# Mutations in a minibinder against a Rap1a immunity protein domain

The target was a Rap1a immunity protein domain-containing protein from Alphaproteobacteria.

Target sequence: MMKRLFFFALLFLSLPKQDVFAFEDRRTVELMLVGCRFQAQRPAPVRDAEWSQSFECRDALRTIVADGRRQPKFLSSCVPDSVTEHEIARAVVQILERNPERFKERFDIRATTALHEAWPCP

Starting binder sequence: MDPNDILDELIAQAKSALSELVKSGKLDLDDVTDRVDDIEDEANKAVIEELVASVVPKVRERTGSKDPEFLETLAKMIVGAALRDLRAEQQ

Structure prediction before any mutation:
């Protein structure tokens, strides 16, 4: 019995690490939703602050979308190429605004879950 | 024109300029970050700052803004996005 427990411990030490994309952006849902609401509009607004905030959202979402197929199955997203960046932002805003109690949480994690809900991989 | 289309045009122009700088050896892409303000290498920083300065008047023309802080911020974001796009092509 003791020898078999040691064999199990050695096997666990040799298990391959699963690749998970690290979430490195600390910006909150509340912070990013300001720009994402502008990005969701069509046509997008043209005032200076709205341009910068909208671009910040587009840029963040481009990264999250690009990584979507590499995420584990419970987080993976498969956004079709025909979906516009305005439509992506709209879906993310609509889903995230359902849960205002989570607005202090990290945007990269919550947006990843929103993309999984909207466009799950088969 | 949609602001996203304007941004994409300016990003493509900045990417073309960056590609020429890399090919000519004036910029080492491995030593620059996507956040232009975080670039630490003095030679690369000087090259990127010159590029940002050249983008500012194009942003002014396309946006119609006279706010220098906005124009510089957006120009830096455009160059940062172009750096990311160029880096992605080299994988």
């Amino acid at each position: 019995m003791m020898k078999r427990l040691f064999f199990f411990a050695l096997l666990f030490l040799s298990l391959p690490k699963q690749d998970v994309f690290a979430f490195e952006d600390r910006r909150t849902v509340e912070l990013m939703l300001v720009g994402c609401r502008f990005q969701a509009q069509r046509p997008a607004p043209v005032r200076d602050a709205e341009w910068s905030q909208s671009f910040e959202c587009r840029d963040a979402l481009r990264t999250i979308v690009a990584d979507g197929r590499r995420q584990p199955k419970f987080l993976s997203s498969c956004v079709p190429d025909s979906v516009t960046e305005h439509e992506i932002a709209r879906a993310v805003v609509q889903i995230l605004e359902r849960n205002p109690e989570r607005f202090k949480e990290r945007f990269d994690i919550r947006a990843t879950t929103a993309l999984h809900e909207a466009w799950p991989c088969p | 024109m949609d602001p996203n289309d304007i941004l994409d045009e300016l990003i493509a122009q900045a990417k073309s300029a960056l590609s020429e700088l890399v090919k000519s050896g004036k910029l080492d892409l491995d030593d620059v970050t996507d956040r232009v303000d975080d670039i630490e290498d003095e030679a690369n920083k000087a090259v990127i700052e010159e590029l940002v300065a050249s983008v500012v008047p194009k942003v002014r023309e396309r946006t119609g803004s006279k706010d220098p802080e906005f124009l510089e911020t957006l120009a830096k974001m455009i160059v940062g996005a172009a750096l990311r796009d160029l880096r992605a092509e080299q994988q």

All structures and binding effects described here were model predictions, and experiments might show something different.

1. The first mutant applied D2L+M77V+I78H to the starting binder, the initial baseline. Binder D2, in the N-terminal loop, had hydrogen-bonded to target H86, while in helix 3 M77 lay against target F55 and E56, and I78 grazed F55. Predicted binding was much weaker. No reliable complex emerged, so the loss could not be traced to a particular contact.

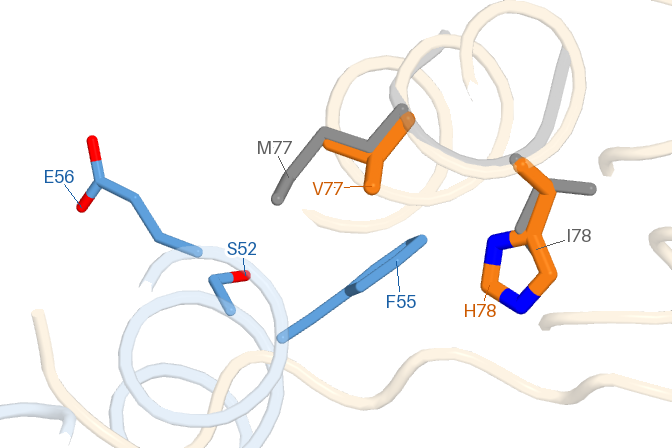
M77V+I78H overlaid on the baseline pose near target S52, F55 and E56, with old side chains gray, new ones orange and target residues blue. The close-ups each come from a single predicted structure, whose polar contacts are dashed; the discussion ignores those that don't recur across predictions.

2. M77F+I78L replaced the same helix 3 pair beside target F55. This also gave much weaker predicted binding, with no dependable placement of the binder. A rigid ring may have fitted poorly where flexible methionine had lain, although I78L could have contributed.

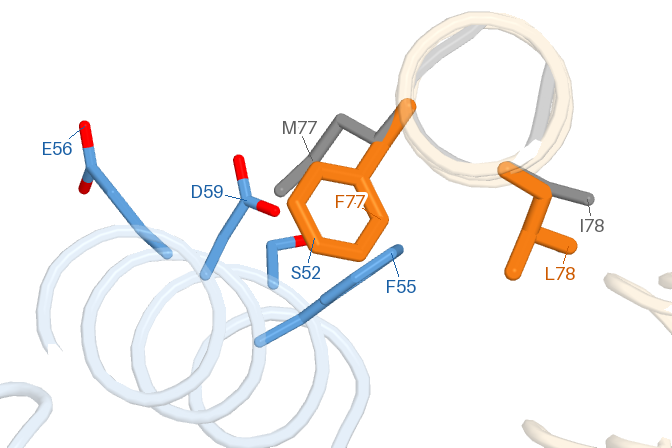
M77F+I78L overlaid on the baseline pose near target S52, F55, E56 and D59.

3. N4S+L74F altered helices 1 and 3. Binder N4 had hydrogen-bonded to target Q39 and H86 and, through its backbone, to R58; binder L74 had touched target W51 and F55. Predicted binding was weaker and the pose uncertain. Serine may have been too short for asparagine's partners, or phenylalanine too bulky beside the target's rings.

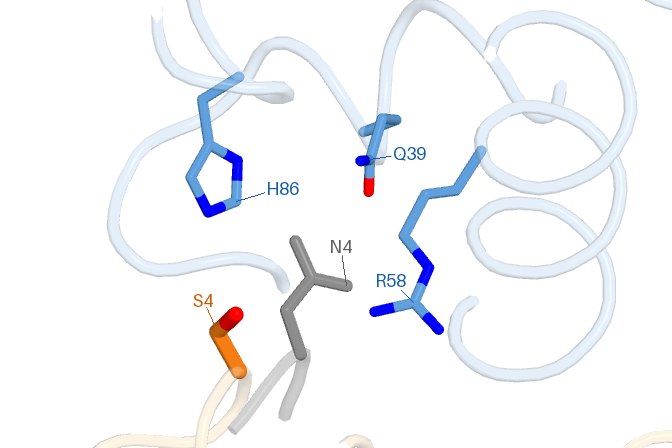
N4S overlaid on the baseline pose near target Q39, R58 and H86.

4. I11Q+E40K changed a helix 1 isoleucine that rested on target F55 and a loop residue without lasting target contact. Predicted binding became much stronger, and this mutant became the baseline. Q11 hydrogen-bonded to target R58, and binder I78 settled against target F55. The amide probably suited the neighbouring arginine better than a hydrocarbon did. K40 made no stable contact, but an effect of its reversed charge could not be excluded.

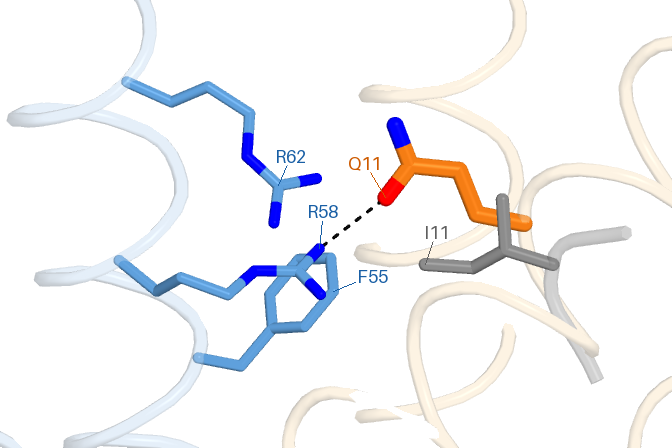
I11Q beside target F55, R58 and R62.

5. In F70R+M77I, both mutations fell in helix 3, where F70 had contacted target D48 and W51, and M77 target S52, F55 and E56. The mutant was predicted to bind much more weakly and could not be placed reliably. Arginine might have paired with target D48, but losing aromatic packing or adding a branched side chain at 77 perhaps cost more.

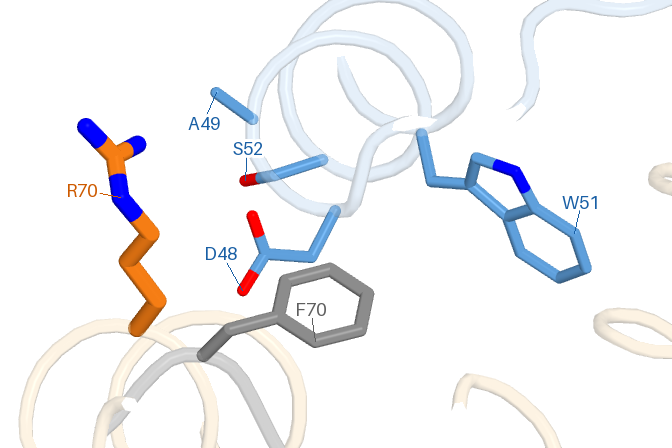
F70R beside target D48, A49, W51 and S52.

6. D2E+I6V lengthened the acid bonded to target H86 and shortened a helix 1 residue lying on target W51. Predicted binding weakened. E2 formed a salt bridge with target R42 and V6 still touched W51, but binder N4 lost its backbone hydrogen bond to target R58. The new ion pair apparently did not offset the lost bonds or the smaller hydrophobic side chain.

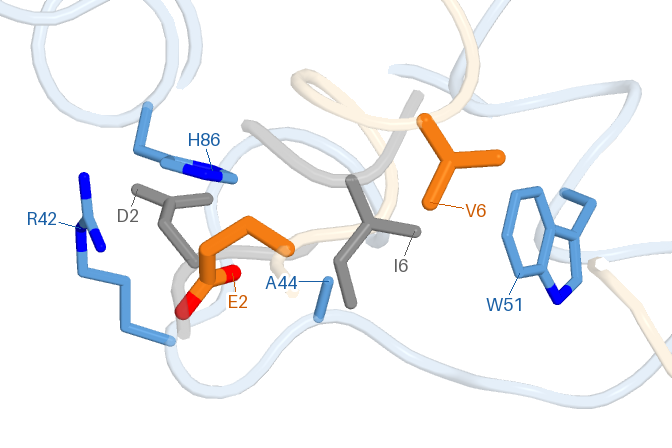
D2E+I6V beside target R42, A44, W51 and H86.

7. N4Y+L7F put two rings into helix 1, where N4 had engaged target R58 and L7 had covered target W51 and F55. The result was much weaker predicted binding. With no trustworthy pose, the contacts offered no explanation, and neither mutation could be blamed from this mutant alone.

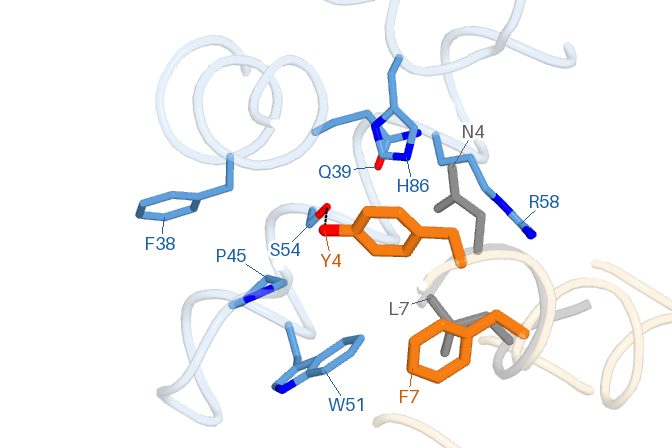
N4Y+L7F among target residues including Q39, W51, R58 and H86.

8. N4Q+F70Y extended the amide next to target R58 and added a hydroxyl to the ring contacting target D48 and W51. Predicted binding was much weaker, and no well-defined complex formed. Both mutations were conservative, suggesting that at least one site was sensitive to added length or polarity.

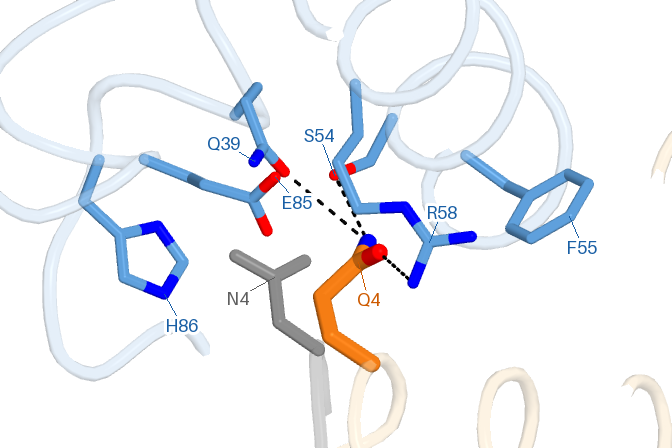
N4Q among target residues including Q39, R58 and H86.

9. D8S+R84I removed two binder charges: D8 in helix 1 had formed salt bridges with target R58 and R62, and R84 in helix 3 with target D59. Binding was predicted to be much weaker, with the binder's position unresolved. Neutral side chains could not preserve these ion pairs, which had probably helped orient the helices.

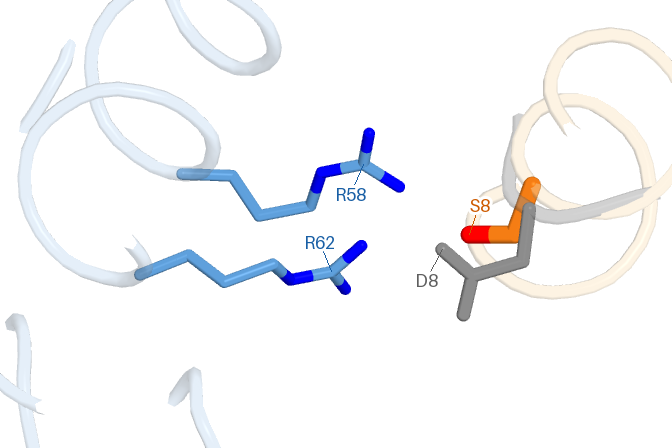
D8S overlaid on the baseline pose near target R58 and R62.

10. T63Q+M77Y replaced a helix 2 threonine touching target W51 and the methionine against target S52, F55 and E56. Much weaker predicted binding followed, without a reliable pose. As in mutant 2, a ring at 77 may have crowded the interface, though glutamine might also have suited the tryptophan poorly.

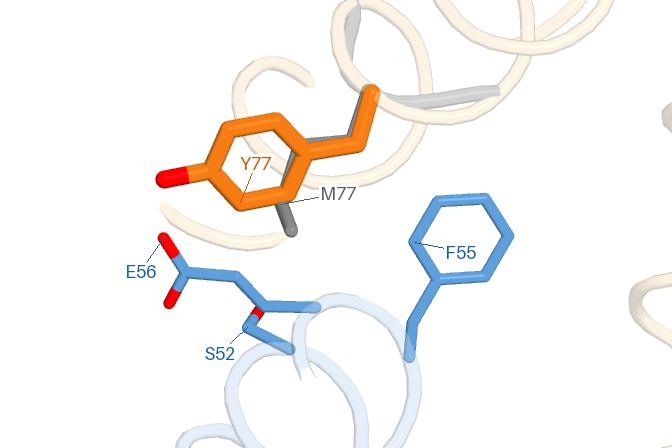
M77Y overlaid on the baseline pose near target S52, F55 and E56.

11. L7D+Q11Y+F70S changed two binder residues contacting target W51, L7 and F70, along with the glutamine bonded to target R58. Predicted binding was much weaker, and the arrangement of the complex was uncertain. Small polar side chains probably left the target's aromatic surface poorly covered, and tyrosine may not have reproduced glutamine's hydrogen bond.

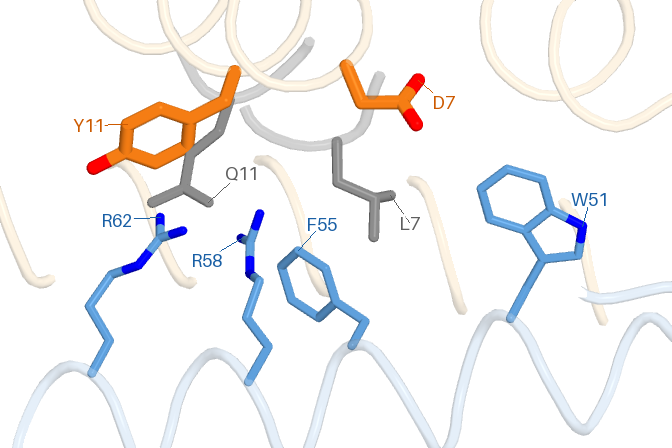
L7D+Q11Y overlaid on the baseline pose near target W51, F55, R58 and R62.

12. L74W+M77A enlarged one helix 3 residue and trimmed another; both had touched target F55, and L74 also W51. The prediction was for much weaker binding, with no settled pose. Tryptophan may have been too large for its site, while alanine could have left a gap.

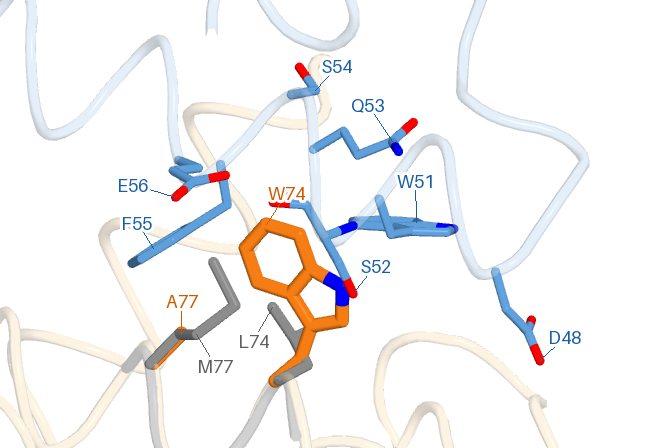
L74W+M77A overlaid on the baseline pose near target D48 and W51 through E56.

13. P3Q+L7F altered helix 1, where P3 had lain against target A44, P45 and W51, and L7 against target W51 and F55. Predicted binding was stronger, and both mutations entered the baseline. Q3 kept proline's partners, while F7 kept leucine's and also reached target R58. Binder D2 gained a salt bridge to target R42, and binder N4 lost its backbone bond to R58. The larger ring plausibly improved packing, and its acceptance here pointed to N4Y, or the combination, as the difficulty in mutant 7.

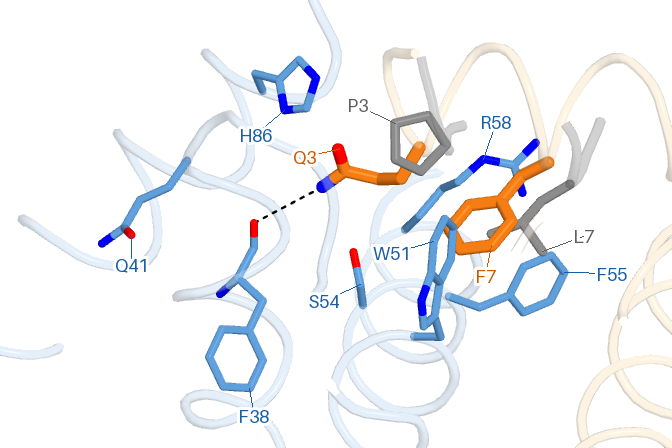
P3Q+L7F among target residues including Q41, W51, F55 and R58.

14. F7E+M77E introduced acids where F7 had contacted target W51, F55 and R58, and M77 target S52, F55 and E56. Predicted binding became much weaker, and the binder found no convincing position. Likely costs were burying charge against aromatic rings and repulsion between binder E77 and target E56.

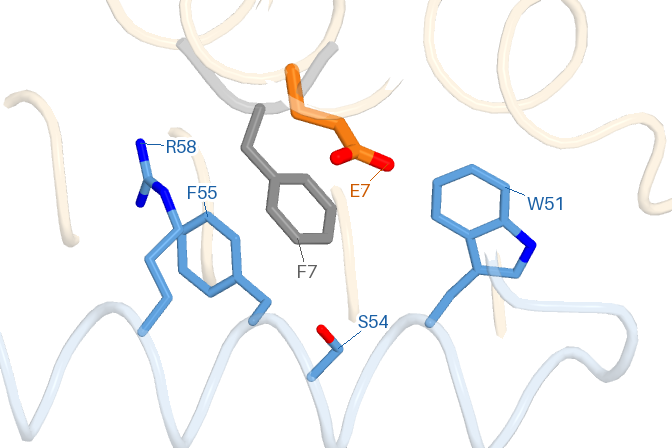
F7E overlaid on the baseline pose near target W51, S54, F55 and R58.

15. T63I+I78S exchanged the threonine on target W51 and the isoleucine on target F55. This pair gave stronger predicted binding and was carried forward. I63 stayed on W51, whereas S78 only brushed F55. Binder Q3 gained a hydrogen bond to the target Q41 backbone and contact with H86. Binder N4 leaned on target R58 but lost its bond to H86, and the salt bridge from binder D2 to target R42 disappeared. Isoleucine probably matched the tryptophan ring better, although the mutations were not tested separately.

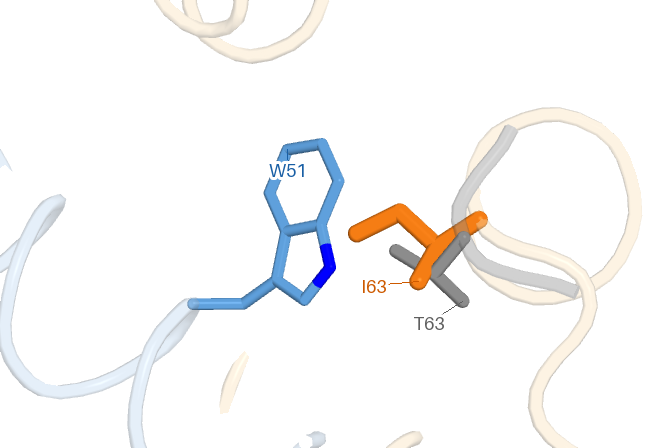
T63I beside target W51.

16. Q3Y+V32T+M77Q changed three binder sites. Q3 had hydrogen-bonded to target S54 and the F38 and Q41 backbones, loop residue V32 had no persistent contact, and M77 had touched target S52, F55 and E56. Predicted binding was stronger, making this the baseline. Y3 retained those bonds, added one to target Q39, and lay along target R42 through P45, W51 and H86. Q77 bonded to the target S52 backbone, binder N4 regained its bond to target H86, and T32 made no lasting contact. Tyrosine's broad fit and the new bond at 77 may both have helped.

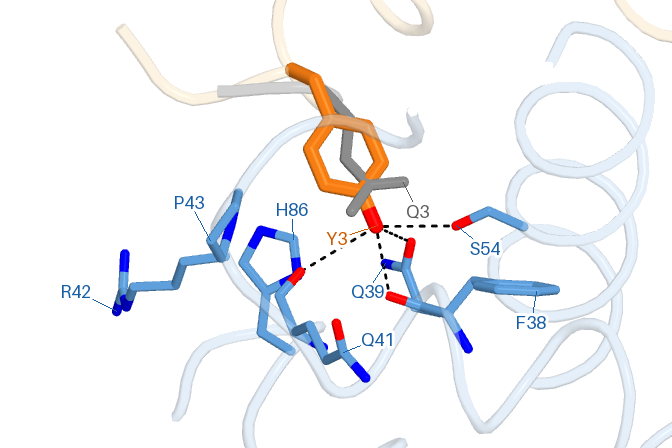
Q3Y beside target F38, Q39, Q41, R42, P43, S54 and H86.

17. Q11R+R84Q replaced the binder's hydrogen-bonding partner for target R58 and its salt-bridge partner for target D59. Predicted binding was much weaker, with no credible pose. R11 probably brought positive charge too near target R58 and R62, while Q84 could not maintain the ion pair.

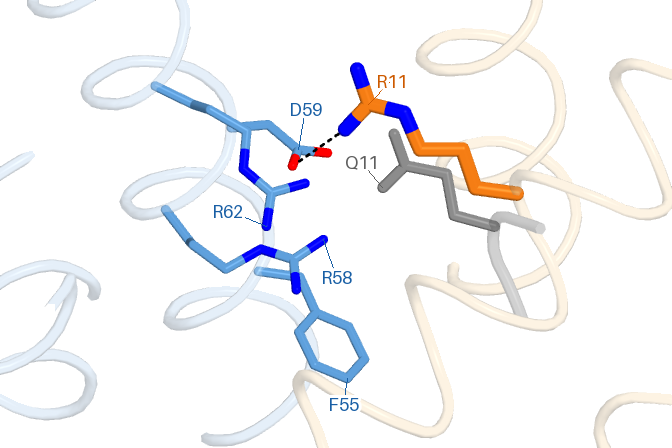
Q11R beside target F55, R58, D59 and R62.

18. Y3L+F7Y replaced the tyrosine along the target's Q41–P45 loop and the phenylalanine against target W51, S54, F55 and R58. The mutant had much weaker predicted binding. L3 touched only target P45 and H86, and binder N4 lost its backbone bond to target R58. Y7 kept its packing and hydrogen-bonded to target S54 and the W51 backbone, while binder Q77 gained a bond to target S52. These additions apparently could not replace the network around Y3.

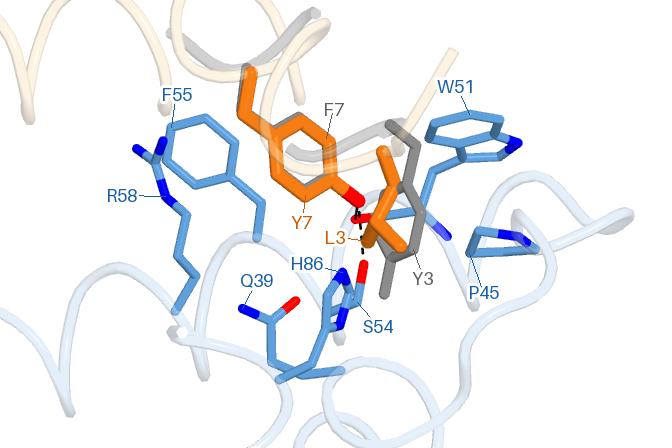
Y3L+F7Y among target residues including P45, W51, S54 and H86.

Mutant 16 was the best design overall, with much stronger predicted binding than the start, from which it differed by P3Y+L7F+I11Q+V32T+E40K+T63I+M77Q+I78S.

Final binder sequence: MDYNDIFDELQAQAKSALSELVKSGKLDLDDTTDRVDDIKDEANKAVIEELVASVVPKVRERIGSKDPEFLETLAKQSVGAALRDLRAEQQ

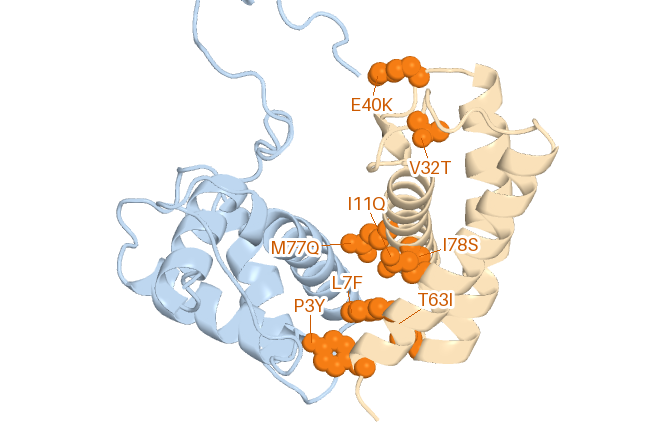
The final complex, with the target pale blue, the binder pale orange and side chains differing from the start as orange spheres.

The predictions favored a binder that covered target W51 and F55 with hydrophobic side chains, supplied by I6, F7, I63, F70, L74 and A81. Beside this patch, they favored tyrosine at binder position 3, combining a broad ring with hydrogen bonds around the target loop. Neutral amides suited the polar rim: binder N4 at target Q39 and H86, Q11 at target R58, and Q77 at target S52. Complementary charges completed the interface, with binder D8 facing target R58 and R62, and binder R84 facing target D59.

The predictions disfavored mutants with acids at 7 or 77, rings at 74 or 77, leucine at 3, arginine at 11, or replacements of N4, D8, F70 or R84. Because every mutant combined mutations, these preferences for individual positions remained inferences.